Interviewer: What surface does the binder cover?

Designer: A short stretch of strand and its flanking helices on a bacterial VRR-NUC domain-containing protein, with hydrophobic side chains in the middle and charges at the rim. Every structure and outcome here is a computed prediction, not a measurement.

Interviewer: The target is: MSLEKALEKRLTNEVKKMKGLALKFWCVSFTGFPDRVVLIPLGKIFFIEFKDTGKKLSKRQELVHKLLIKLGFQVWVIDTQELLTGFLNAAKG

The starting nanobody, numbered sequentially rather than by an antibody scheme, is: QVQLQESGGGLVQPGGSLRLSCAASGFTVRTYTMGWFRQAPGKEREFVAASFALVGITNYADSVKGRFTISTDNAKNTVYLQMNSLNSGDTAVYYCAASRPFRRDLSEDFLYAYWGQGTQVTVSS

This is the structural model for those sequences.
Amino acid sequence: MSLEKALEKRLTNEVKKMKGLALKFWCVSFTGFPDRVVLIPLGKIFFIEFKDTGKKLSKRQELVHKLLIKLGFQVWVIDTQELLTGFLNAAKG
Amino acid sequence: QVQLQESGGGLVQPGGSLRLSCAASGFTVRTYTMGWFRQAPGKEREFVAASFALVGITNYADSVKGRFTISTDNAKNTVYLQMNSLNSGDTAVYYCAASRPFRRDLSEDFLYAYWGQGTQVTVSS
């Protein structure tokens, strides 16, 4: 199982335990958007970009991440189990 | 209200040491990406060091590796920058910065939403 696939499975399961949703996201008219959205009770929203080892963000992804951060949203680029653990702890509050 | 307050700057001789502090309120430093940046007169602000204490990740600029150490005291909600073997190139205003967004490369200033007012470090020649 690839690292990205393992991280996605773990994210989905752990977010479900928090009574949230971890959704694949696909925007037809806006490229470079993070590929996961996490929704947690009380209106919490997080954007997640999973990466396998050695993969970089595209130029478009970097620009979109910068825009989302400037708007005040959290965007996490997760390429290890340790970083995923960090996200899950931060999401709990 | 998120607030960052730096302290510990001052005048030091070449080869000396200083420890900068960044006291944070309105959030828990353990769960944030915390960074130090510096700006010398007439220069652009540059990255110095960063940490994400929850998972034990640190980054350092090449110019400070082996000389500077970033650390946290979770009980005091404070981030430190221990600066050893200081030289004239380290003279600058040092800024503490904080961000919720996380990625492994912590060196870009756009990642940081909150900034302190800065503390002056002067290494006399």
């Amino acid at each position: 199982m690839s690292l990205e696939k393992a991280l996605e499975k773990r994210l989905t399961n752990e977010v479900k335990k928090m009574k949230g949703l971890a959704l694949k996201f696909w925007c037809v008219s806006f490229t470079g958007f993070p590929d996961r959205v996490v929704l947690i009770p009380l209106g919490k929203i997080f954007f997640i970009e999973f990466k396998d080892t050695g993969k970089k963000l595209s130029k478009r992804q970097e620009l979109v991440h910068k825009l989302l951060i400037k708007l005040g949203f959290q965007v996490w680029v997760i390429d290890t189990q340790e970083l995923l653990t960090g996200f899950l702890n931060a999401a709990k509050g | 209200q998120v607030q960052l307050q730096e302290s510990g700057g001052g005048l030091v001789q070449p080869g000396g040491s200083l420890r900068l502090s960044c006291a944070a309120s309105g959030f828990t430093v353990r769960t944030y990406t915390m960074g130090w940046f510096r700006q010398a007169p007439g220069k652009e602000r540059e990255f110095v060091a960063a940490s994400f204490a929850l998972v034990g990740i640190t980054n350092y600029a090449d110019s400070v590796k082996g000389r500077f150490t970033i650390s946290t005291d979770n009980a005091k909600n404070t981030v430190y920058l221990q600066m050893n073997s200081l030289n004239s190139g380290d003279t600058a205003v040092y800024y503490c910065a904080a961000s919720r967004p996380f990625r492994r490369d912590l060196s870009e200033d756009f990642l940081y939403a909150y900034w302190g007012q800065g503390t002056q470090v002067t290494v006399s020649s």

It serves as the reference until a design beats it. In its CDR2 loop, F52 rests on target W76. Is F52E predicted to weaken or strengthen binding?

Designer: Weaken it, and no convincing pose emerges. A carboxylate is probably a poor substitute for a ring against tryptophan.

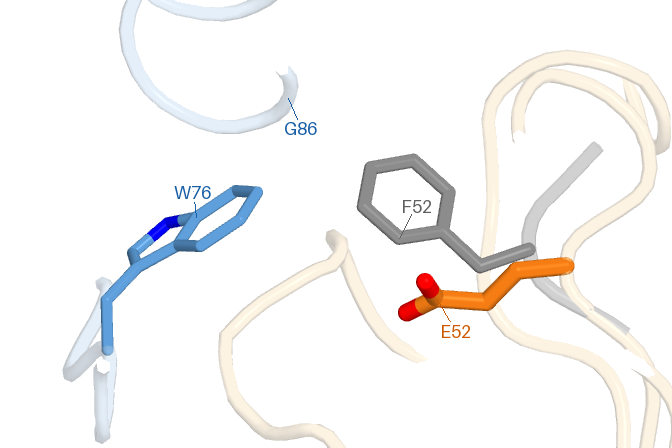
F52E near target W76 and G86, with the old side chain gray, the new one orange and target residues blue. Each close-up shows one of several predicted models, with close polar atoms joined by dashes; the description keeps to bonds found in a majority of the models.

Interviewer: L54 lies on target G86, while R103, in CDR3, salt-bridges target E62, hydrogen-bonds to H65 and contacts V77. In what direction, if any, would L54F+R103K move predicted binding?

Designer: Downward, leaving the placement uncertain. Lysine keeps the charge but lacks arginine's broad hydrogen-bonding head, and phenylalanine may be too bulky. Either could be responsible.

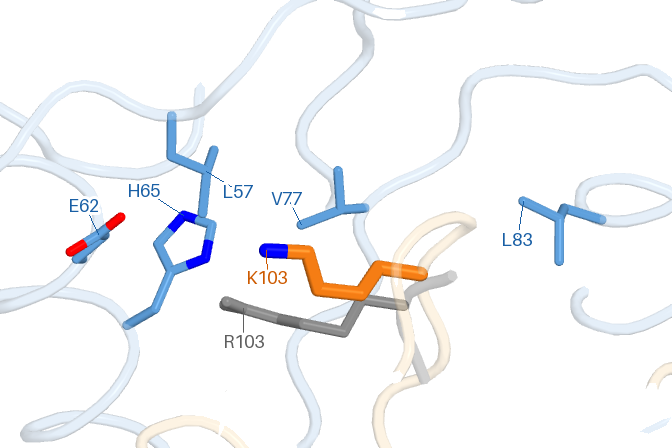
R103K near target E62, H65 and V77.

Interviewer: P101 touches target I69, and A113 has no lasting contact. Would I regret ordering P101S+A113L?

Designer: No, predicted binding improves greatly, making this the reference. The pose shifts: S101 stays on I69, L113 reaches target I69 and K70, and binder R100 forms a backbone hydrogen bond with target V75. Replacing rigid proline may help the loop meet the strand, though leucine's added packing could matter too.

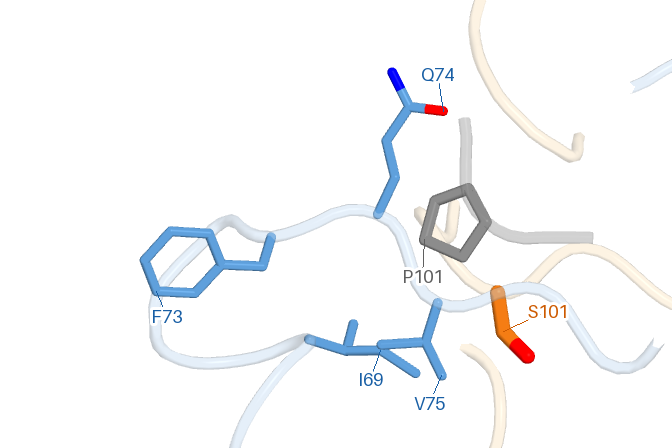
P101S near target I69, Q74 and V75.

Interviewer: S99 grazes target I69, and R104 salt-bridges target D79. Would you expect S99T+R104W to give a stronger or weaker binder?

Designer: Weaker, as modelled. T99 still only grazes I69, W104 leans on target E82, and binder S101 leaves I69. Losing the charge pair is a plausible cost, although threonine may also crowd the loop.

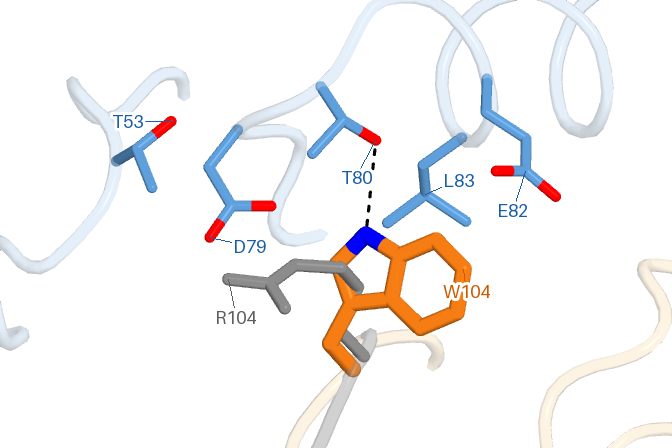
R104W near target D79 and E82.

Interviewer: S101 contacts target I69, and R103 holds target E62 and V77. True or false: S101A+R103S weakens predicted binding.

Designer: True. A101 keeps I69 and S103 keeps V77, but the salt bridge to E62 disappears. That may explain it, though the hydroxyl at 101 goes at the same time.

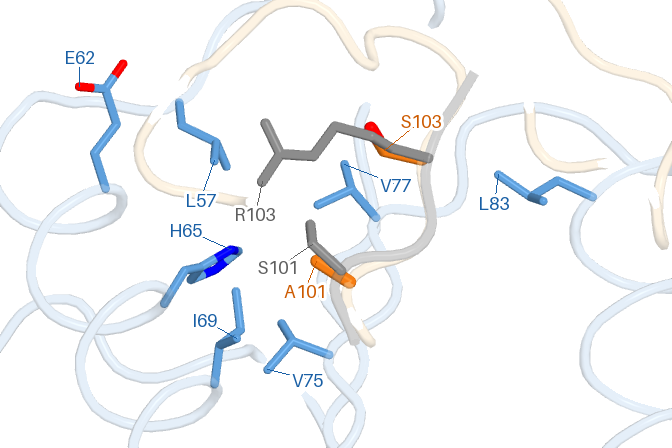
S101A+R103S near target E62, I69 and V77.

Interviewer: With those same contacts at stake, does S101D+R103Y weaken or strengthen binding in the prediction?

Designer: It weakens it sharply, with no reliable pose. Aspartate would bring charge beside hydrophobic I69, and tyrosine cannot salt-bridge E62, so both are suspects.

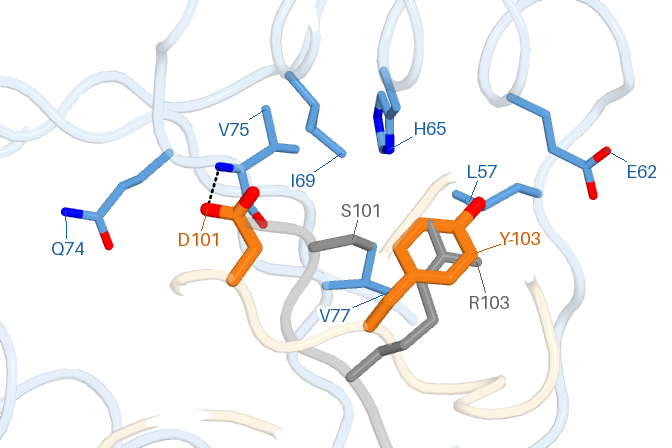
S101D+R103Y near target E62, I69 and V77.

Interviewer: V55 now sits on target W76 and G86, and S99 brushes target I69. Which way, if any, would V55L+S99G move predicted binding?

Designer: Upward, so it becomes the reference. L55 covers target L83 and G86, while G99 has no lasting contact. Binder L54 regains G86, and S101 hydrogen-bonds to the backbone of target V75 as R100 lets go of it. Glycine may allow the loop to settle differently.

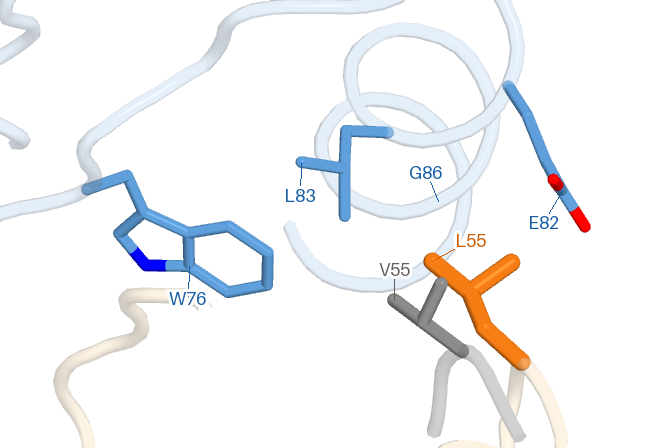
V55L near target W76, L83 and G86.

Interviewer: Since G99 has no stable partner, would I regret ordering G99S?

Designer: Probably; predicted binding gets much worse. S99 skims target I69, S101 loses its bond to V75, and L54 and L55 slip off G86 and L83, respectively. This lone reversal suggests that glycine matters through loop shape.

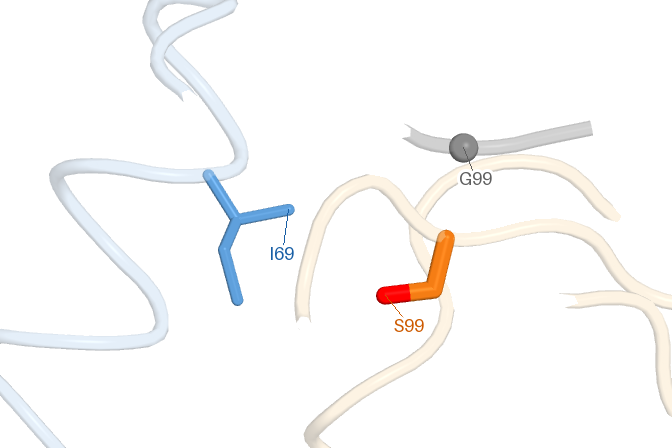
G99S near target I69.

Interviewer: F110 lies against target K66 and I69, and L111 just brushes I69. Would F110E+L111F give a stronger or weaker binder?

Designer: Much weaker, by prediction. E110 salt-bridges K66 but gives up I69, F111 only skims target E62 and I69, and S101 releases V75. The new charge pair apparently cannot make up for the disturbed packing.

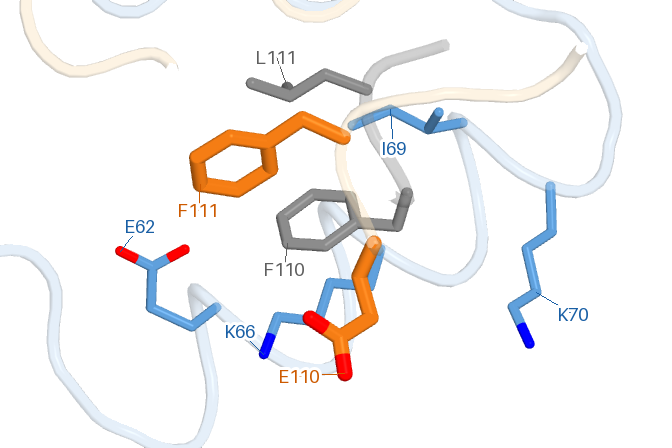
F110E+L111F near target E62, K66 and I69.

Interviewer: L106 makes no consistent target contact. True or false: L106M weakens predicted binding.

Designer: False, it strengthens it, and this is the new reference. M106 stays off the target too, and binder R104 loses a contact with target L83. The contacts don't explain the gain.

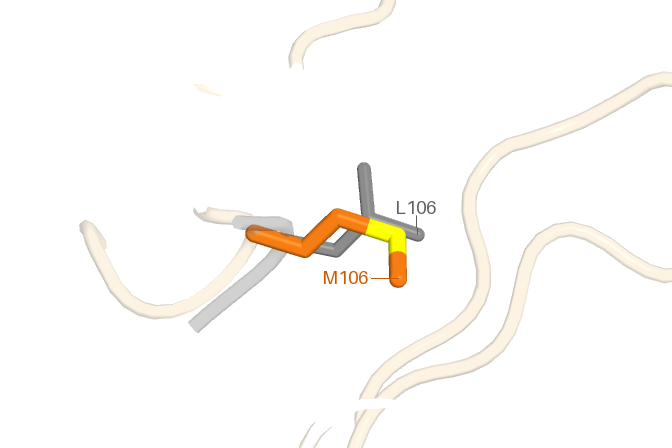
L106M, with no target residue close enough to show.

Interviewer: A53 has no steady partner, and L55 now rests on target E82 and L83. Is A53L+L55A expected to weaken or strengthen binding?

Designer: Weaken it. L53 finds no partner, A55 keeps only L83, and binder L54 slides from target G86 to A90. Alanine may be too short to cover this helix.

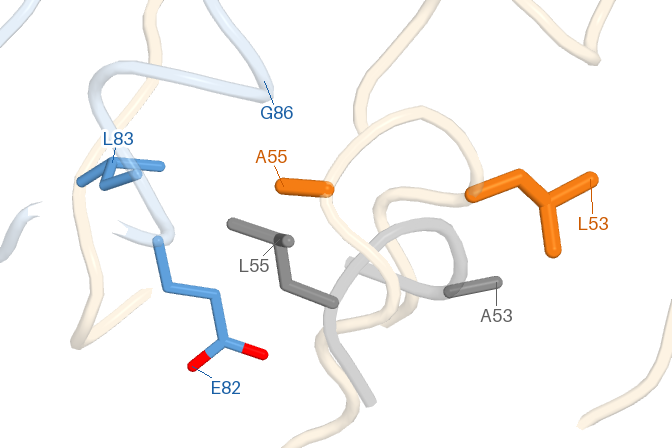
A53L+L55A near target E82, L83 and G86.

Interviewer: F52 still rests on target W76, and L55 on E82 and L83. Where would F52Q+L55A move predicted binding?

Designer: Steeply downward. Q52 leaves W76 and hardly reaches L83, A55 moves onto W76, and S101 loses target V75. As with F52E, tryptophan seems to prefer a ring to a polar neighbor, though L55A may share the blame.

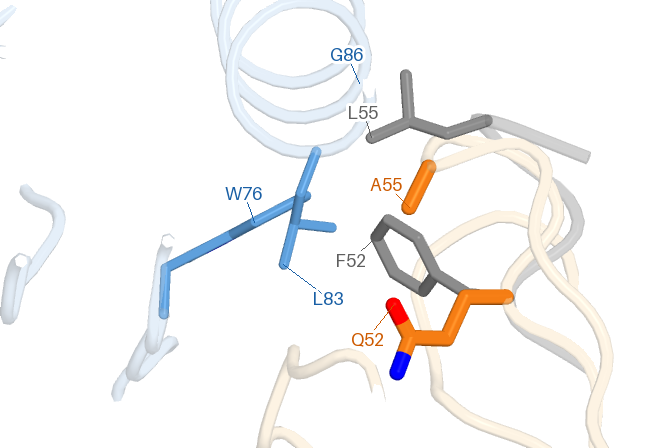
F52Q+L55A near target W76, L83 and G86, with the reference laid onto the new pose.

Interviewer: E108 has no regular contact, unlike L55 on target E82 and L83. Is L55A+E108S an order I'd regret?

Designer: Probably; modelled binding gets worse. S108 stays clear, A55 scarcely touches L83, and L54 again slides to target A90. That recurring slide points toward L55A, although it never appears alone.

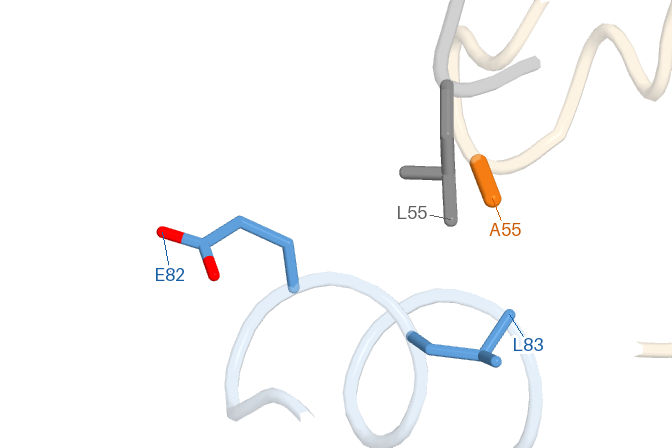
L55A near target E82 and L83.

Interviewer: Neither G99 nor E108 holds the target. Would you call G99S+E108S a stronger or weaker binder?

Designer: Far weaker, as predicted. Neither serine gains a partner, while S101 loses its bond to target V75 and L54 leaves G86. This echoes G99S alone, which likely accounts for much of it.

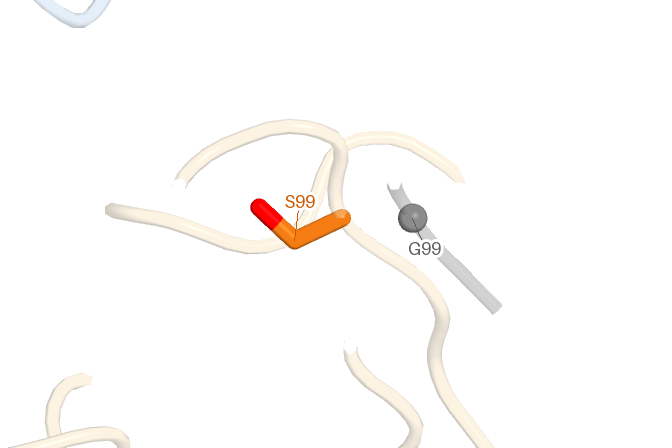
G99S, with no target residue close enough to show.

Interviewer: S101 nestles against target I69 and V75, bonding to the latter's backbone, and F110 covers target K66 and I69. True or false: S101L+F110N weakens predicted binding.

Designer: True, severely, and no dependable pose remains. Leucine adds bulk without a hydroxyl, and asparagine removes an aromatic face. Either might unseat the loop.

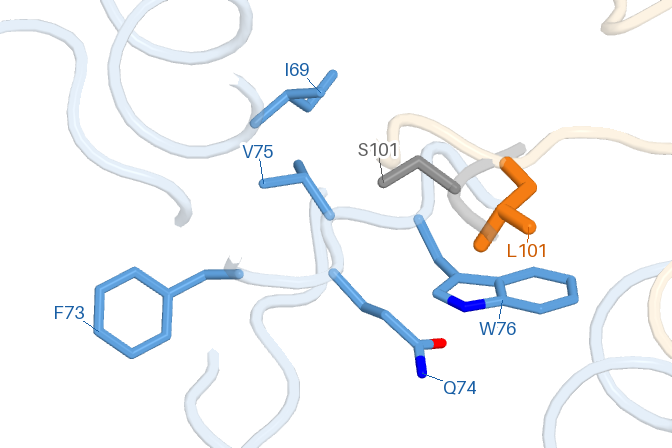
S101L near target I69, V75 and W76.

Interviewer: L113 now only grazes target I69, while S101 has the contacts just described. Does S101A+L113A weaken or strengthen predicted binding?

Designer: It weakens it greatly. A101 keeps I69 but loses V75 and the hydrogen bond, and A113 loses touch. The hydroxyl looks valuable, but leucine's contribution cannot be separated from it.

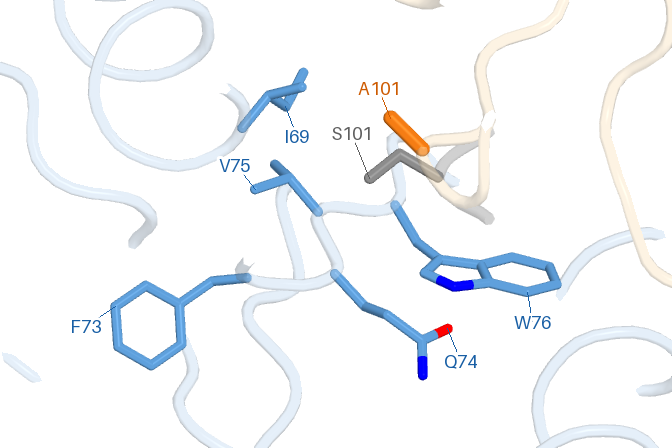
S101A near target I69 and V75.

Interviewer: Which design is best overall?

Designer: The one carrying V55L+S99G+P101S+L106M+A113L: QVQLQESGGGLVQPGGSLRLSCAASGFTVRTYTMGWFRQAPGKEREFVAASFALLGITNYADSVKGRFTISTDNAKNTVYLQMNSLNSGDTAVYYCAAGRSFRRDMSEDFLYLYWGQGTQVTVSS

Its predicted binding is far better than at the start, with moderate confidence in the interface.

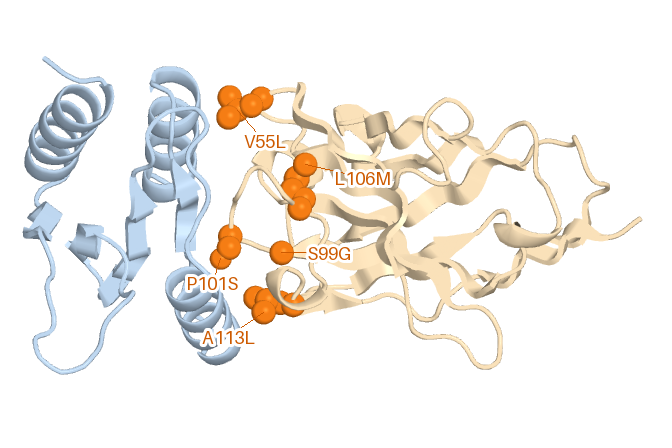
The final complex, with the target pale blue, the binder pale orange and the changed side chains as orange spheres.

Interviewer: What does this target want from a binder?

Designer: The predictions favor a CDR3 lying along the target strand, with binder F102 pairing its backbone with V75 and V77 and packing on W76 and L83. They favor a small hydroxyl at 101 to bond with V75, and glycine at 99, apparently to shape the loop.

Around that, they favor aromatic rings at binder 52 and 110, against target W76 and K66/I69, and leucines at 54 and 55 over the helix bearing L83 and G86. Arginines at 103 and 104 suit the target's acidic E62 and D79. L113 and M106 belong to the best design, with less clear roles.

The predictions discourage polar replacements for those rings, bulk or charge at 101, serine at 99, shortening L55 and giving up the arginines. Much of that rests on paired mutations, so the clearest individual evidence is for keeping F52, G99 and M106.